# Minibinder designs against an MBL fold metallo-hydrolase

The target was an MBL fold metallo-hydrolase from Bacteroidota.

Target sequence: MKTVAKDVYHIPLMPRNGINCYIIEGVLIDSGIRSSYKKIAKNVTDVPIHLHALTHAHADHQGCSNEICSQFKVPLYCHEKEVARAESGLATKDYPASQGMIAKFQQKHWAGKGQEVSKHLKKMITLKVLEYLKPQDMLMVISHFLEKKMVC

Starting binder sequence: PSPAELMRRIERAQRARMDVQRQMLRFALRRLLEGGDDDDEDERIVERYMRQDRRLERIIRRLVRRLMAQ

A model of the two together, with the target as the first chain:
């Protein structure tokens, strides 16, 4: 778990930041894949939360939402368009037919149990912001470059 | 400018960029925690932050290219 700023934490769940979640001012944003639970739970023990929220209810975002909400006694919020996927756990139902094998793999191995959504949001500016910030290639390149120059 | 000065400018711009990104994320989260729907003003605020971030990205990219050319 990386501290990005006061009360802002990044939890990378796969190499090269392929899957991520965040704790921001006591809110757990996303929950990775089913096997992410142990790592997320350790970090939530260290940095307590009062709310869980999903940007998307796809298999790589909702994998631990049921377990986190049950274990840590926190509600789930998400956009109204995501509620059906979040509550059913059918996280790949909206995949195009051309991705049928990917959908089967992710549903079988990544997607977690459905979780009741306590609040249905009509607009979610947080999703827009997180999708904008998701690319980290420029930040990683610049940080790596600066580290090399400072060592020299 | 010297390589050392270029490095200082890059570092300063990177810190400014991270601060803009943090402010954008805190704003969006505050709106989520308040539980209301976003409005047109909220979208304008986020777009202003995104413009600031893109401006800083372009500055950093130009400075990195100048440093690598030395």
């Amino acid at each position: 778990m990386k501290t990005v700023a006061k009360d802002v934490y990044h939890i990378p769940l796969m190499p090269r930041n392929g899957i991520n979640c965040y704790i921001i001012e006591g809110v757990l944003i996303d929950s990775g894949i089913r096997s992410s639970y142990k790592k997320i739970a350790k970090n939530v023990t260290d940095v307590p939360i009062h709310l869980h929220a999903l940007t998307h209810a796809h298999a790589d975002h909702q994998g631990c939402s049921n377990e986190i909400c049950s274990q840590f006694k926190v509600p789930l919020y998400c956009h109204e368009k995501e509620v059906a996927r979040a509550e059913s756990g059918l996280a790949t139902k909206d995949y195009p037919a051309s991705q049928g094998m990917i959908a089967k793999f992710q549903q079988k191995h990544w997607a977690g149990k459905g979780q009741e959504v306590s609040k249905h949001l009509k607009k979610m500016i947080t999703l827009k912001v997180l999708e904008y910030l998701k690319p980290q290639d420029m930040l990683m390149v610049i940080s790596h470059f600066l580290e090399k120059k400072m060592v020299c | 400018p010297s390589p050392a000065e270029l490095m200082r400018r890059i570092e300063r711009a990177q810190r400014a960029r991270m601060d803009v990104q943090r402010q954008m994320l805190r704003f969006a989260l505050r709106r989520l925690l308040e539980g209301g729907d976003d409005d047109d003003e909220d979208e304008r605020i986020v777009e202003r932050y995104m413009r600031q971030d893109r401006r800083l990205e372009r500055i950093i990219r130009r400075l990195v290219r100048r440093l690598m050319a030395q």

All structures and effects described here were predicted by computation, and none was tested at the bench.

## p.Leu67Glu

In this binder, p.Leu67Glu boosted predicted binding. Leu67, near the end of the second helix, had only grazed target Lys149. Glutamate lay against that lysine and formed a salt bridge, so charge pairing probably explained the gain, which came despite a lost contact between binder Asp37 and target Lys122. This became the working design.

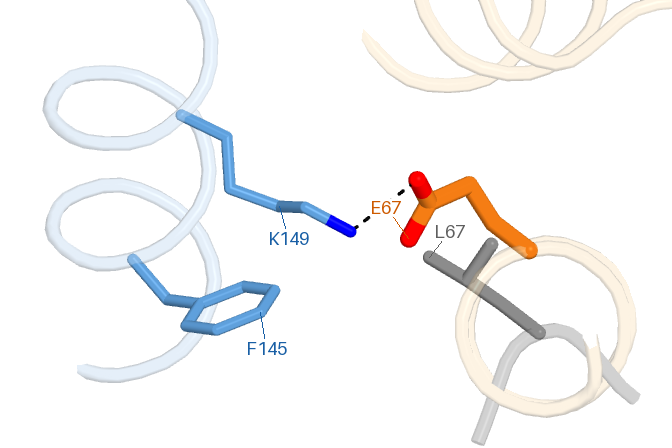
The p.Leu67Glu swap beside target Phe145 and Lys149, with the old side chain gray, the new one orange and target residues blue. The close-ups each come from a single predicted structure, whose polar contacts are dashed; a bond that most other predictions lack is treated as absent in the text.

## p.Glu11Gln, p.Gln21His and p.Asp38Trp

Together, p.Glu11Gln, p.Gln21His and p.Asp38Trp weakened predicted affinity for the target. In the binder's first helix, Glu11 had brushed target Met150 and Gln21 had rested on target Leu133, while loop residue Asp38 had lightly touched target Lys123. The variant could not be placed reliably, leaving the responsible swap unknown, and the working design stayed as it was.

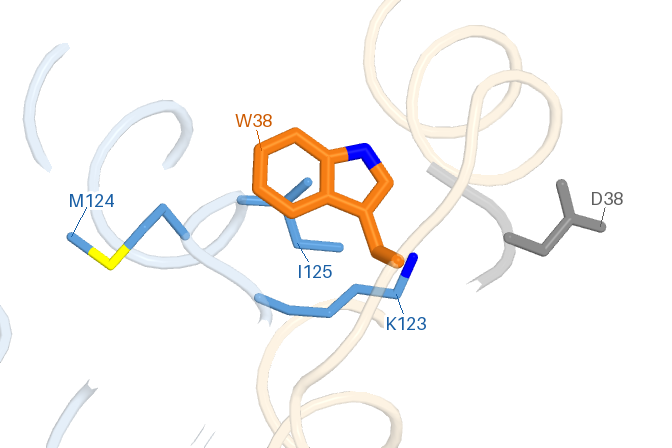
The p.Asp38Trp swap near target Lys123, Met124 and Ile125, with the variant laid onto the earlier design's pose.

## p.Arg17Tyr

Checked in silico, p.Arg17Tyr looked like a major downgrade. Arg17, in the binder's first helix, had hydrogen-bonded to target Gln136 and leaned on target Leu139. With tyrosine, no dependable binding pose emerged. A rigid ring may have been unable to copy arginine's long, flexible reach. The swap was dropped.

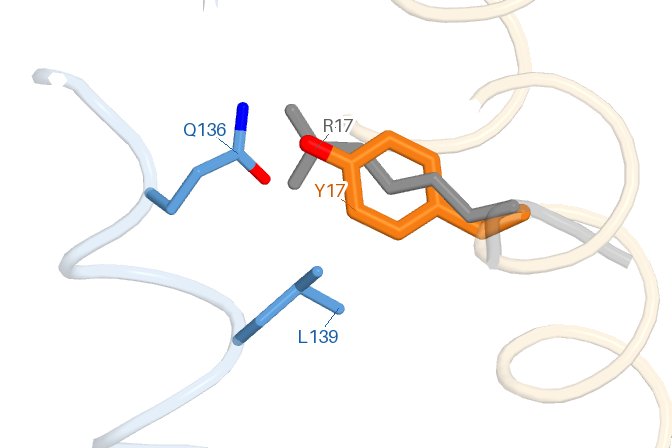
The p.Arg17Tyr swap beside target Gln136 and Leu139.

## p.Met24Phe, p.Arg54Phe and p.Glu67Val

In this binder, p.Met24Phe, p.Arg54Phe and p.Glu67Val sharply reduced predicted binding. First-helix Met24 had nestled against target Val129 and Tyr132, with second-helix Arg54 just reaching the same tyrosine. Valine could not keep Glu67's salt bridge to target Lys149, and the new rings may have fitted poorly, but no reliable complex was available to examine. None was kept.

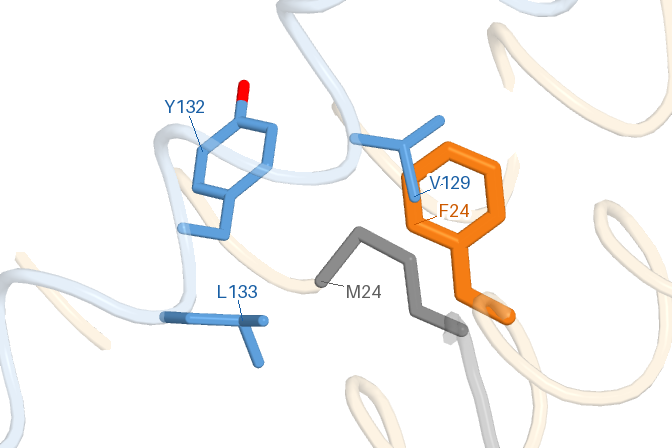
The p.Met24Phe swap beside target Val129, Tyr132 and Leu133.

## p.Leu29Ile

The p.Leu29Ile swap left predicted affinity about as it was. Late in the binder's first helix, leucine had touched target Ile24 and Val27, whereas isoleucine touched target Ile24 and Glu25. Binder Gln14 also picked up target Phe145. The site seemed to accept either of these similar hydrophobic side chains, and the working design kept leucine.

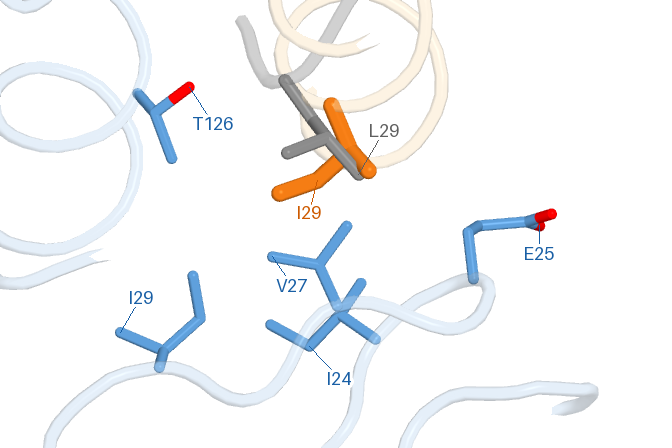
The p.Leu29Ile swap among target Ile24, Glu25, Val27, Ile29 and Thr126.

## p.Arg17Phe

In silico, p.Arg17Phe looked like a large step down. Phenylalanine had no polar group to replace the hydrogen bond from binder Arg17 to target Gln136, and the pose became uncertain. Since tyrosine had fared similarly despite its hydroxyl, the position seemed to need arginine's shape or charge. Arginine stayed.

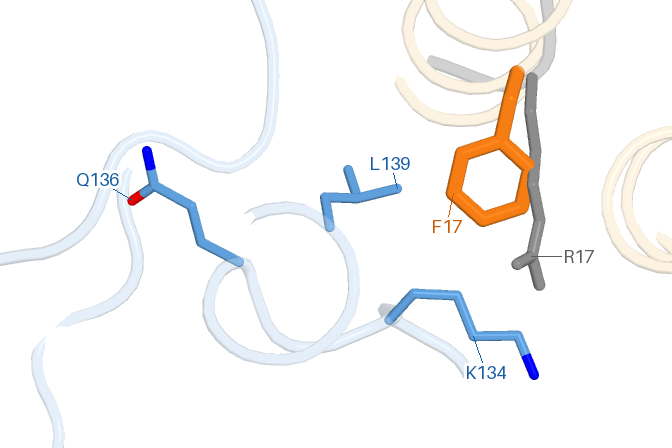
The p.Arg17Phe swap near target Lys134, Gln136 and Leu139.

## p.Leu29Ile, p.Leu33Glu and p.Gly36Arg

In this binder, p.Leu29Ile, p.Leu33Glu and p.Gly36Arg greatly boosted predicted binding. Binder Ile29 touched target Ile24, Glu25 and Val27. At the end of the first helix, Leu33 had lain against target Val27 and Leu51, and glutamate instead hydrogen-bonded to target His50. In the loop, Arg36 skimmed target Leu121 where glycine had made no steady contact.

Binder Asp37 also gained a hydrogen bond to the backbone of target Lys122, while binder Leu32 lost target Leu121. Because p.Leu29Ile alone had been neutral, the gain probably involved one or both of the other swaps. The His50 bond was a plausible contributor, though it was not isolated. All three entered the working design.

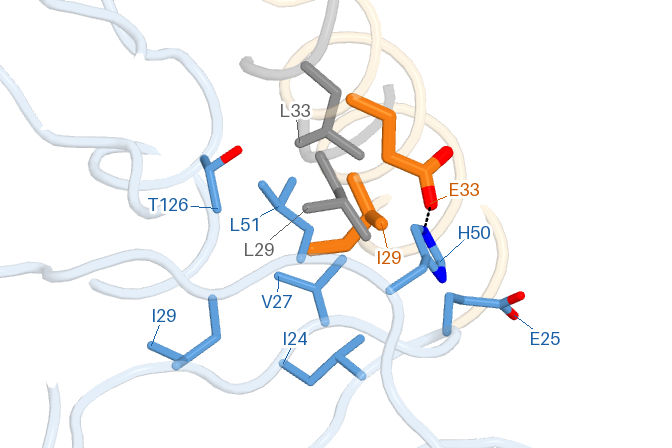
The p.Leu29Ile and p.Leu33Glu swaps near target Ile24, Glu25, Val27, His50 and Leu51.

## p.Gly35Pro and p.Asp42Trp

Combined, p.Gly35Pro and p.Asp42Trp severely weakened predicted affinity. Proline in the binder's loop met target Lys119 and Leu121 more fully than glycine had, but second-helix Trp42 lost aspartate's contact with target Ile125. The backbone hydrogen bond between binder Asp38 and target Lys123 also disappeared. Proline's restricted backbone may have reshaped the loop, although tryptophan could equally have been responsible. Both were dropped.

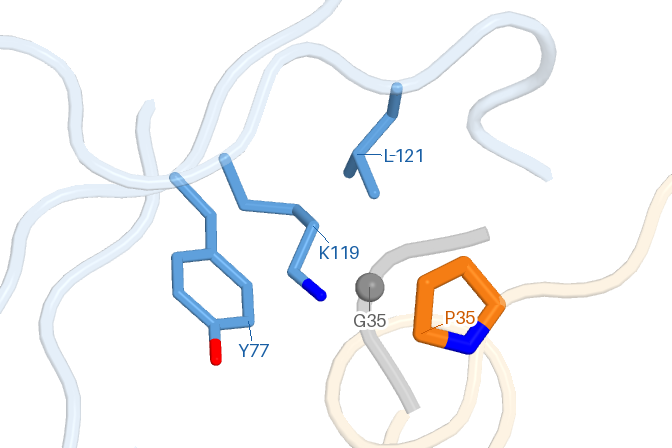
The p.Gly35Pro swap beside target Tyr77, Lys119 and Leu121.

## p.Gln14Leu, p.Gln21Tyr and p.Phe27Met

Checked in silico, p.Gln14Leu, p.Gln21Tyr and p.Phe27Met looked like a substantial downgrade. Along the binder's first helix, Gln14 had touched target Ile142, Gln21 had met target Leu133 and Met138, and Phe27 had grazed target Ile125. The variant had no trustworthy pose, so its contacts offered no explanation. The working design was unchanged.

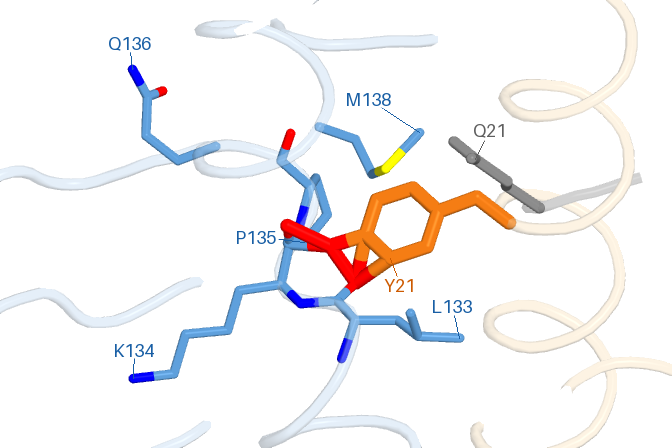
The p.Gln21Tyr swap near target Leu133, Gln136 and Met138.

## p.Gln21Tyr

In this binder, p.Gln21Tyr alone reduced predicted binding. Tyrosine touched target Leu133 and Met138 just as glutamine had, so the contacts did not explain the decline. The loss was smaller than in the preceding design, suggesting that the swaps at binder positions 14 and 27 had added to it there. Glutamine was retained.

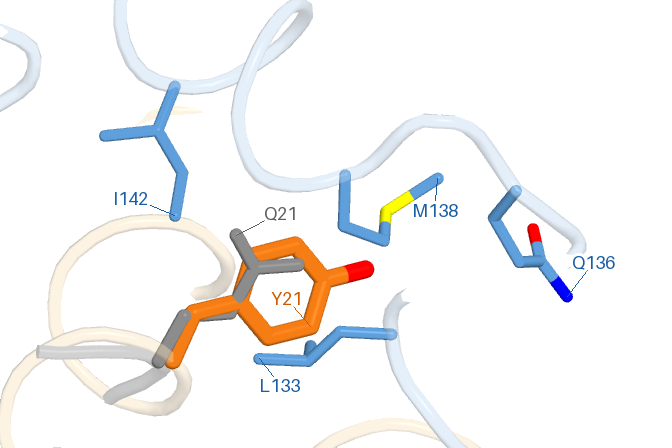
The p.Gln21Tyr swap among target Leu133, Gln136, Met138 and Ile142.

## p.Leu25Gln

The p.Leu25Gln swap weakened predicted affinity for the target. Leu25, in the binder's first helix, had sat in a hydrophobic patch formed by target Val8, Ile24, Val129 and Leu133. Glutamine kept only Leu133, probably because its polar amide suited those greasy surroundings poorly. Farther away, the salt bridge from binder Glu67 to target Lys149 was also lost. Leucine stayed.

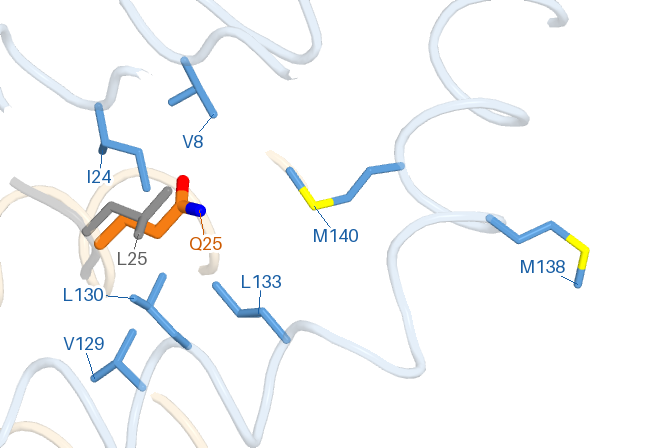
The p.Leu25Gln swap among target Val8, Ile24, Val129, Leu130 and Leu133.

## p.Gln14Asn and p.Asp39Thr

In silico, p.Gln14Asn and p.Asp39Thr looked like an upgrade. The shorter amide at binder position 14 still touched target Ile142, and loop residue Thr39 only skimmed target Lys123, as aspartate had. Elsewhere, binder Met7 gained target Phe145 and binder Leu32 gained target Met124. The swapped residues' own contacts did not explain the benefit, which may have reflected a subtle reseating of the binder. Both joined the working design.

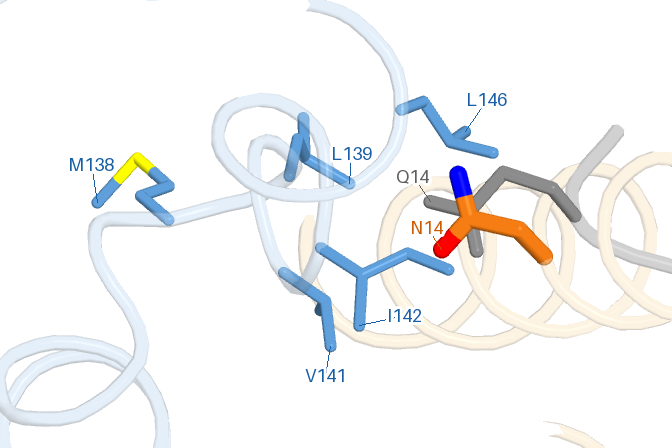
The p.Gln14Asn swap near target Met138, Leu139, Ile142 and Leu146.

## p.Asn14Asp, p.Gln21Ser and p.Met50Gln

In this binder, p.Asn14Asp, p.Gln21Ser and p.Met50Gln greatly reduced predicted binding. Binder Asp14 still met target Ile142, but now placed a charge beside it. The short Ser21 scarcely reached target Leu133. In the second helix, Gln50 kept methionine's contacts with target Tyr132, including a backbone hydrogen bond, but lost target Lys128. Thinner packing and the new charge were both possible causes. None was carried forward.

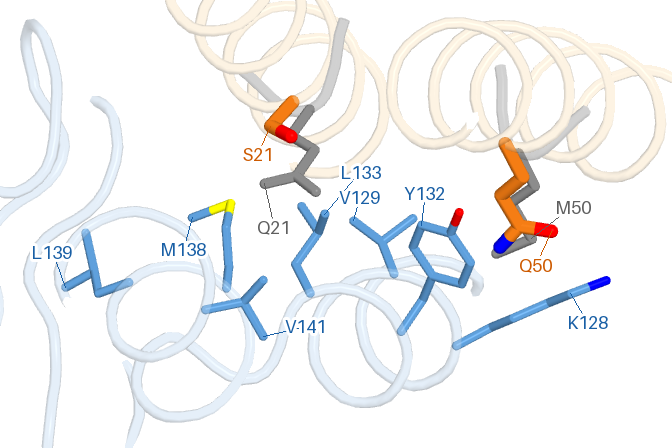
The p.Met50Gln and p.Gln21Ser swaps near target Lys128, Val129, Tyr132 and Leu133.

## p.Asp53Tyr

The p.Asp53Tyr swap sharply weakened predicted affinity. Asp53, in the binder's second helix, had hydrogen-bonded to target Tyr132. The replacement still touched that residue but lost the bond, and the backbone hydrogen bond between binder Ala28 and target Thr126 went too. New contacts, including a salt bridge from binder Glu11 to target Lys149, evidently did not compensate. A compact acceptor seemed better suited here than a ring, and aspartate stayed.

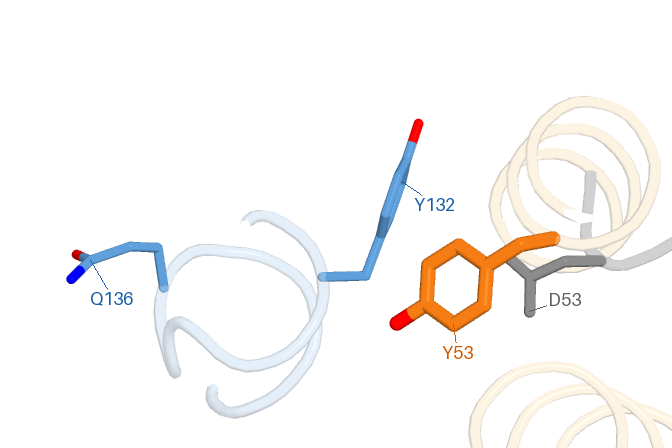
The p.Asp53Tyr swap beside target Tyr132 and Gln136.

## p.Arg17Tyr, p.Ile29Lys and p.Gly35Lys

Checked in silico, p.Arg17Tyr, p.Ile29Lys and p.Gly35Lys looked like a heavy downgrade. The binder lost the arginine that had bonded to target Gln136, and gained charges at position 29, by target Ile24, Glu25 and Val27, and at position 35, by target Tyr77, Lys119 and Leu121. No credible pose resulted. Since p.Arg17Tyr alone had been very costly earlier, the lysines could not be judged. All three were dropped.

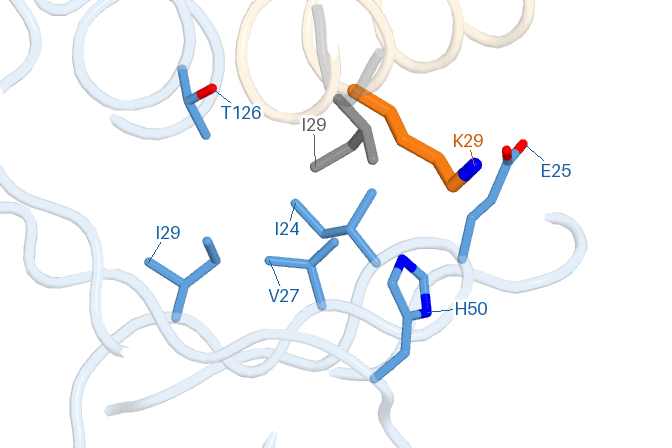
The p.Ile29Lys swap near target Ile24, Glu25, Val27 and His50.

## p.Ala28Leu and p.Asp40Tyr

In this binder, p.Ala28Leu and p.Asp40Tyr strongly reduced predicted binding. First-helix Ala28 had fitted against target Thr126 and Val129, with a backbone hydrogen bond to Thr126. Leucine added target Ile125 but lost that bond, perhaps because its bulk held the helix away. At the start of the second helix, Tyr40 gave up aspartate's salt bridge to target Lys123. Either loss could have mattered, and neither swap was kept.

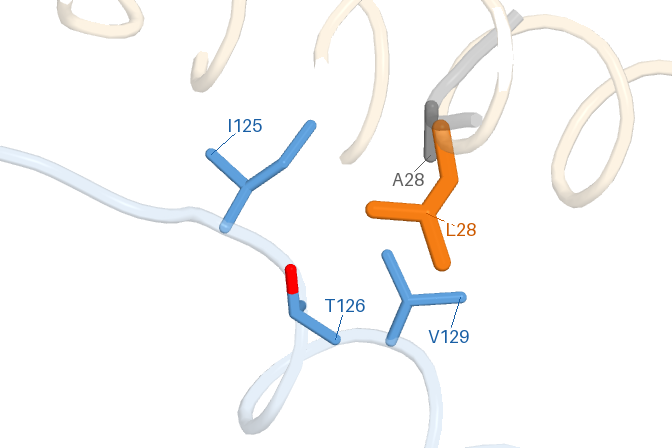
The p.Ala28Leu swap beside target Ile125, Thr126 and Val129.

## p.Arg31Ser, p.Leu32Met and p.Glu47Tyr

Together, p.Arg31Ser, p.Leu32Met and p.Glu47Tyr greatly weakened predicted affinity. Late in the binder's first helix, Ser31 hardly reached target Ile125, on which arginine had rested. Met32 traded leucine's contacts with target Leu51, Tyr77 and Met124 for Ala53 and Leu121. In the second helix, uncharged Tyr47 could not keep the salt bridge to target Lys128. These effects could not be separated, and the working design stood.

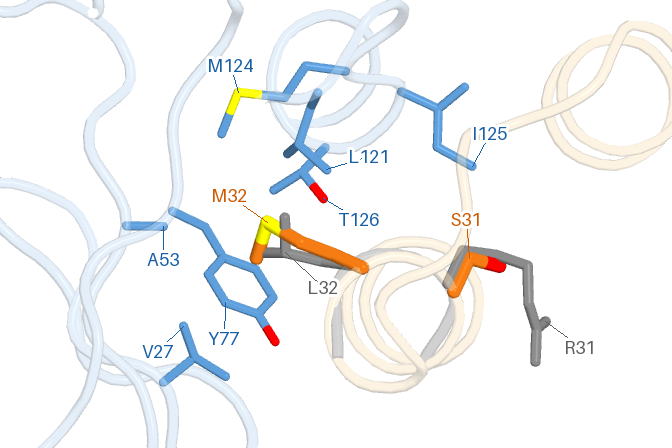
The p.Leu32Met and p.Arg31Ser swaps near target Ala53, Tyr77, Leu121, Met124 and Ile125.

## p.Met24Asp and p.Glu47Met

In silico, p.Met24Asp and p.Glu47Met looked like a steep downgrade. Binder position 24 now carried a charge where methionine had lain against target Val129 and Tyr132, while position 47 lost the charge that had paired with target Lys128. Both were plausible chemical mismatches, but the pose was too uncertain to confirm either. The pair was dropped.

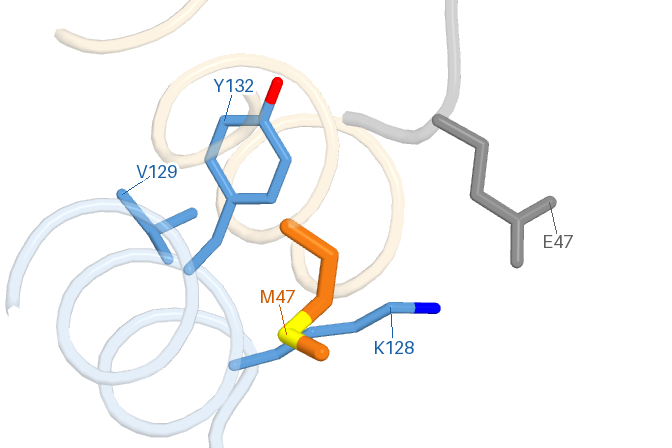
The p.Glu47Met swap near target Lys128, Val129 and Tyr132, with the variant laid onto the earlier design's pose.

## The final design

The best design overall carried p.Gln14Asn, p.Leu29Ile, p.Leu33Glu, p.Gly36Arg, p.Asp39Thr and p.Leu67Glu. It was predicted to bind far better than the starting binder, and its interface was modelled with confidence.

Final binder sequence: PSPAELMRRIERANRARMDVQRQMLRFAIRRLEEGRDDTDEDERIVERYMRQDRRLERIIRRLVRREMAQ

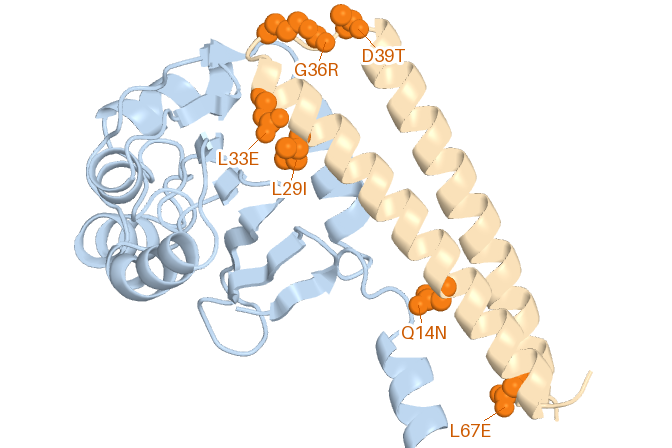
The whole final complex, with the target pale blue, the binder pale orange and side chains that differ from the start shown as orange spheres.

## What this target wants from a binder

The predictions favored a hydrophobic face on the binder's first helix. Leu25 had the most direct support, filling the patch of target Val8, Ile24, Val129 and Leu133, and position 29 accepted leucine or isoleucine. Met24 against target Val129 and Tyr132, a small Ala28 against target Thr126, and Leu32 against target Leu51, Tyr77 and Met124 completed this face, although those were only changed alongside other swaps.

Around it, the predictions favored well-matched polar side chains. Single swaps supported binder Arg17 at target Gln136, binder Asp53 at target Tyr132 and binder Glu67 at target Lys149. Combined swaps were consistent with binder Glu33 bonding to target His50, and with acids at binder positions 40 and 47 pairing with target Lys123 and Lys128.

The predictions argued against aromatic rings at binder positions 17, 21 and 53 and a polar amide at position 25. More tentatively, they disfavored extra bulk at position 28, proline at position 35, and removing the acids that faced the target's lysines.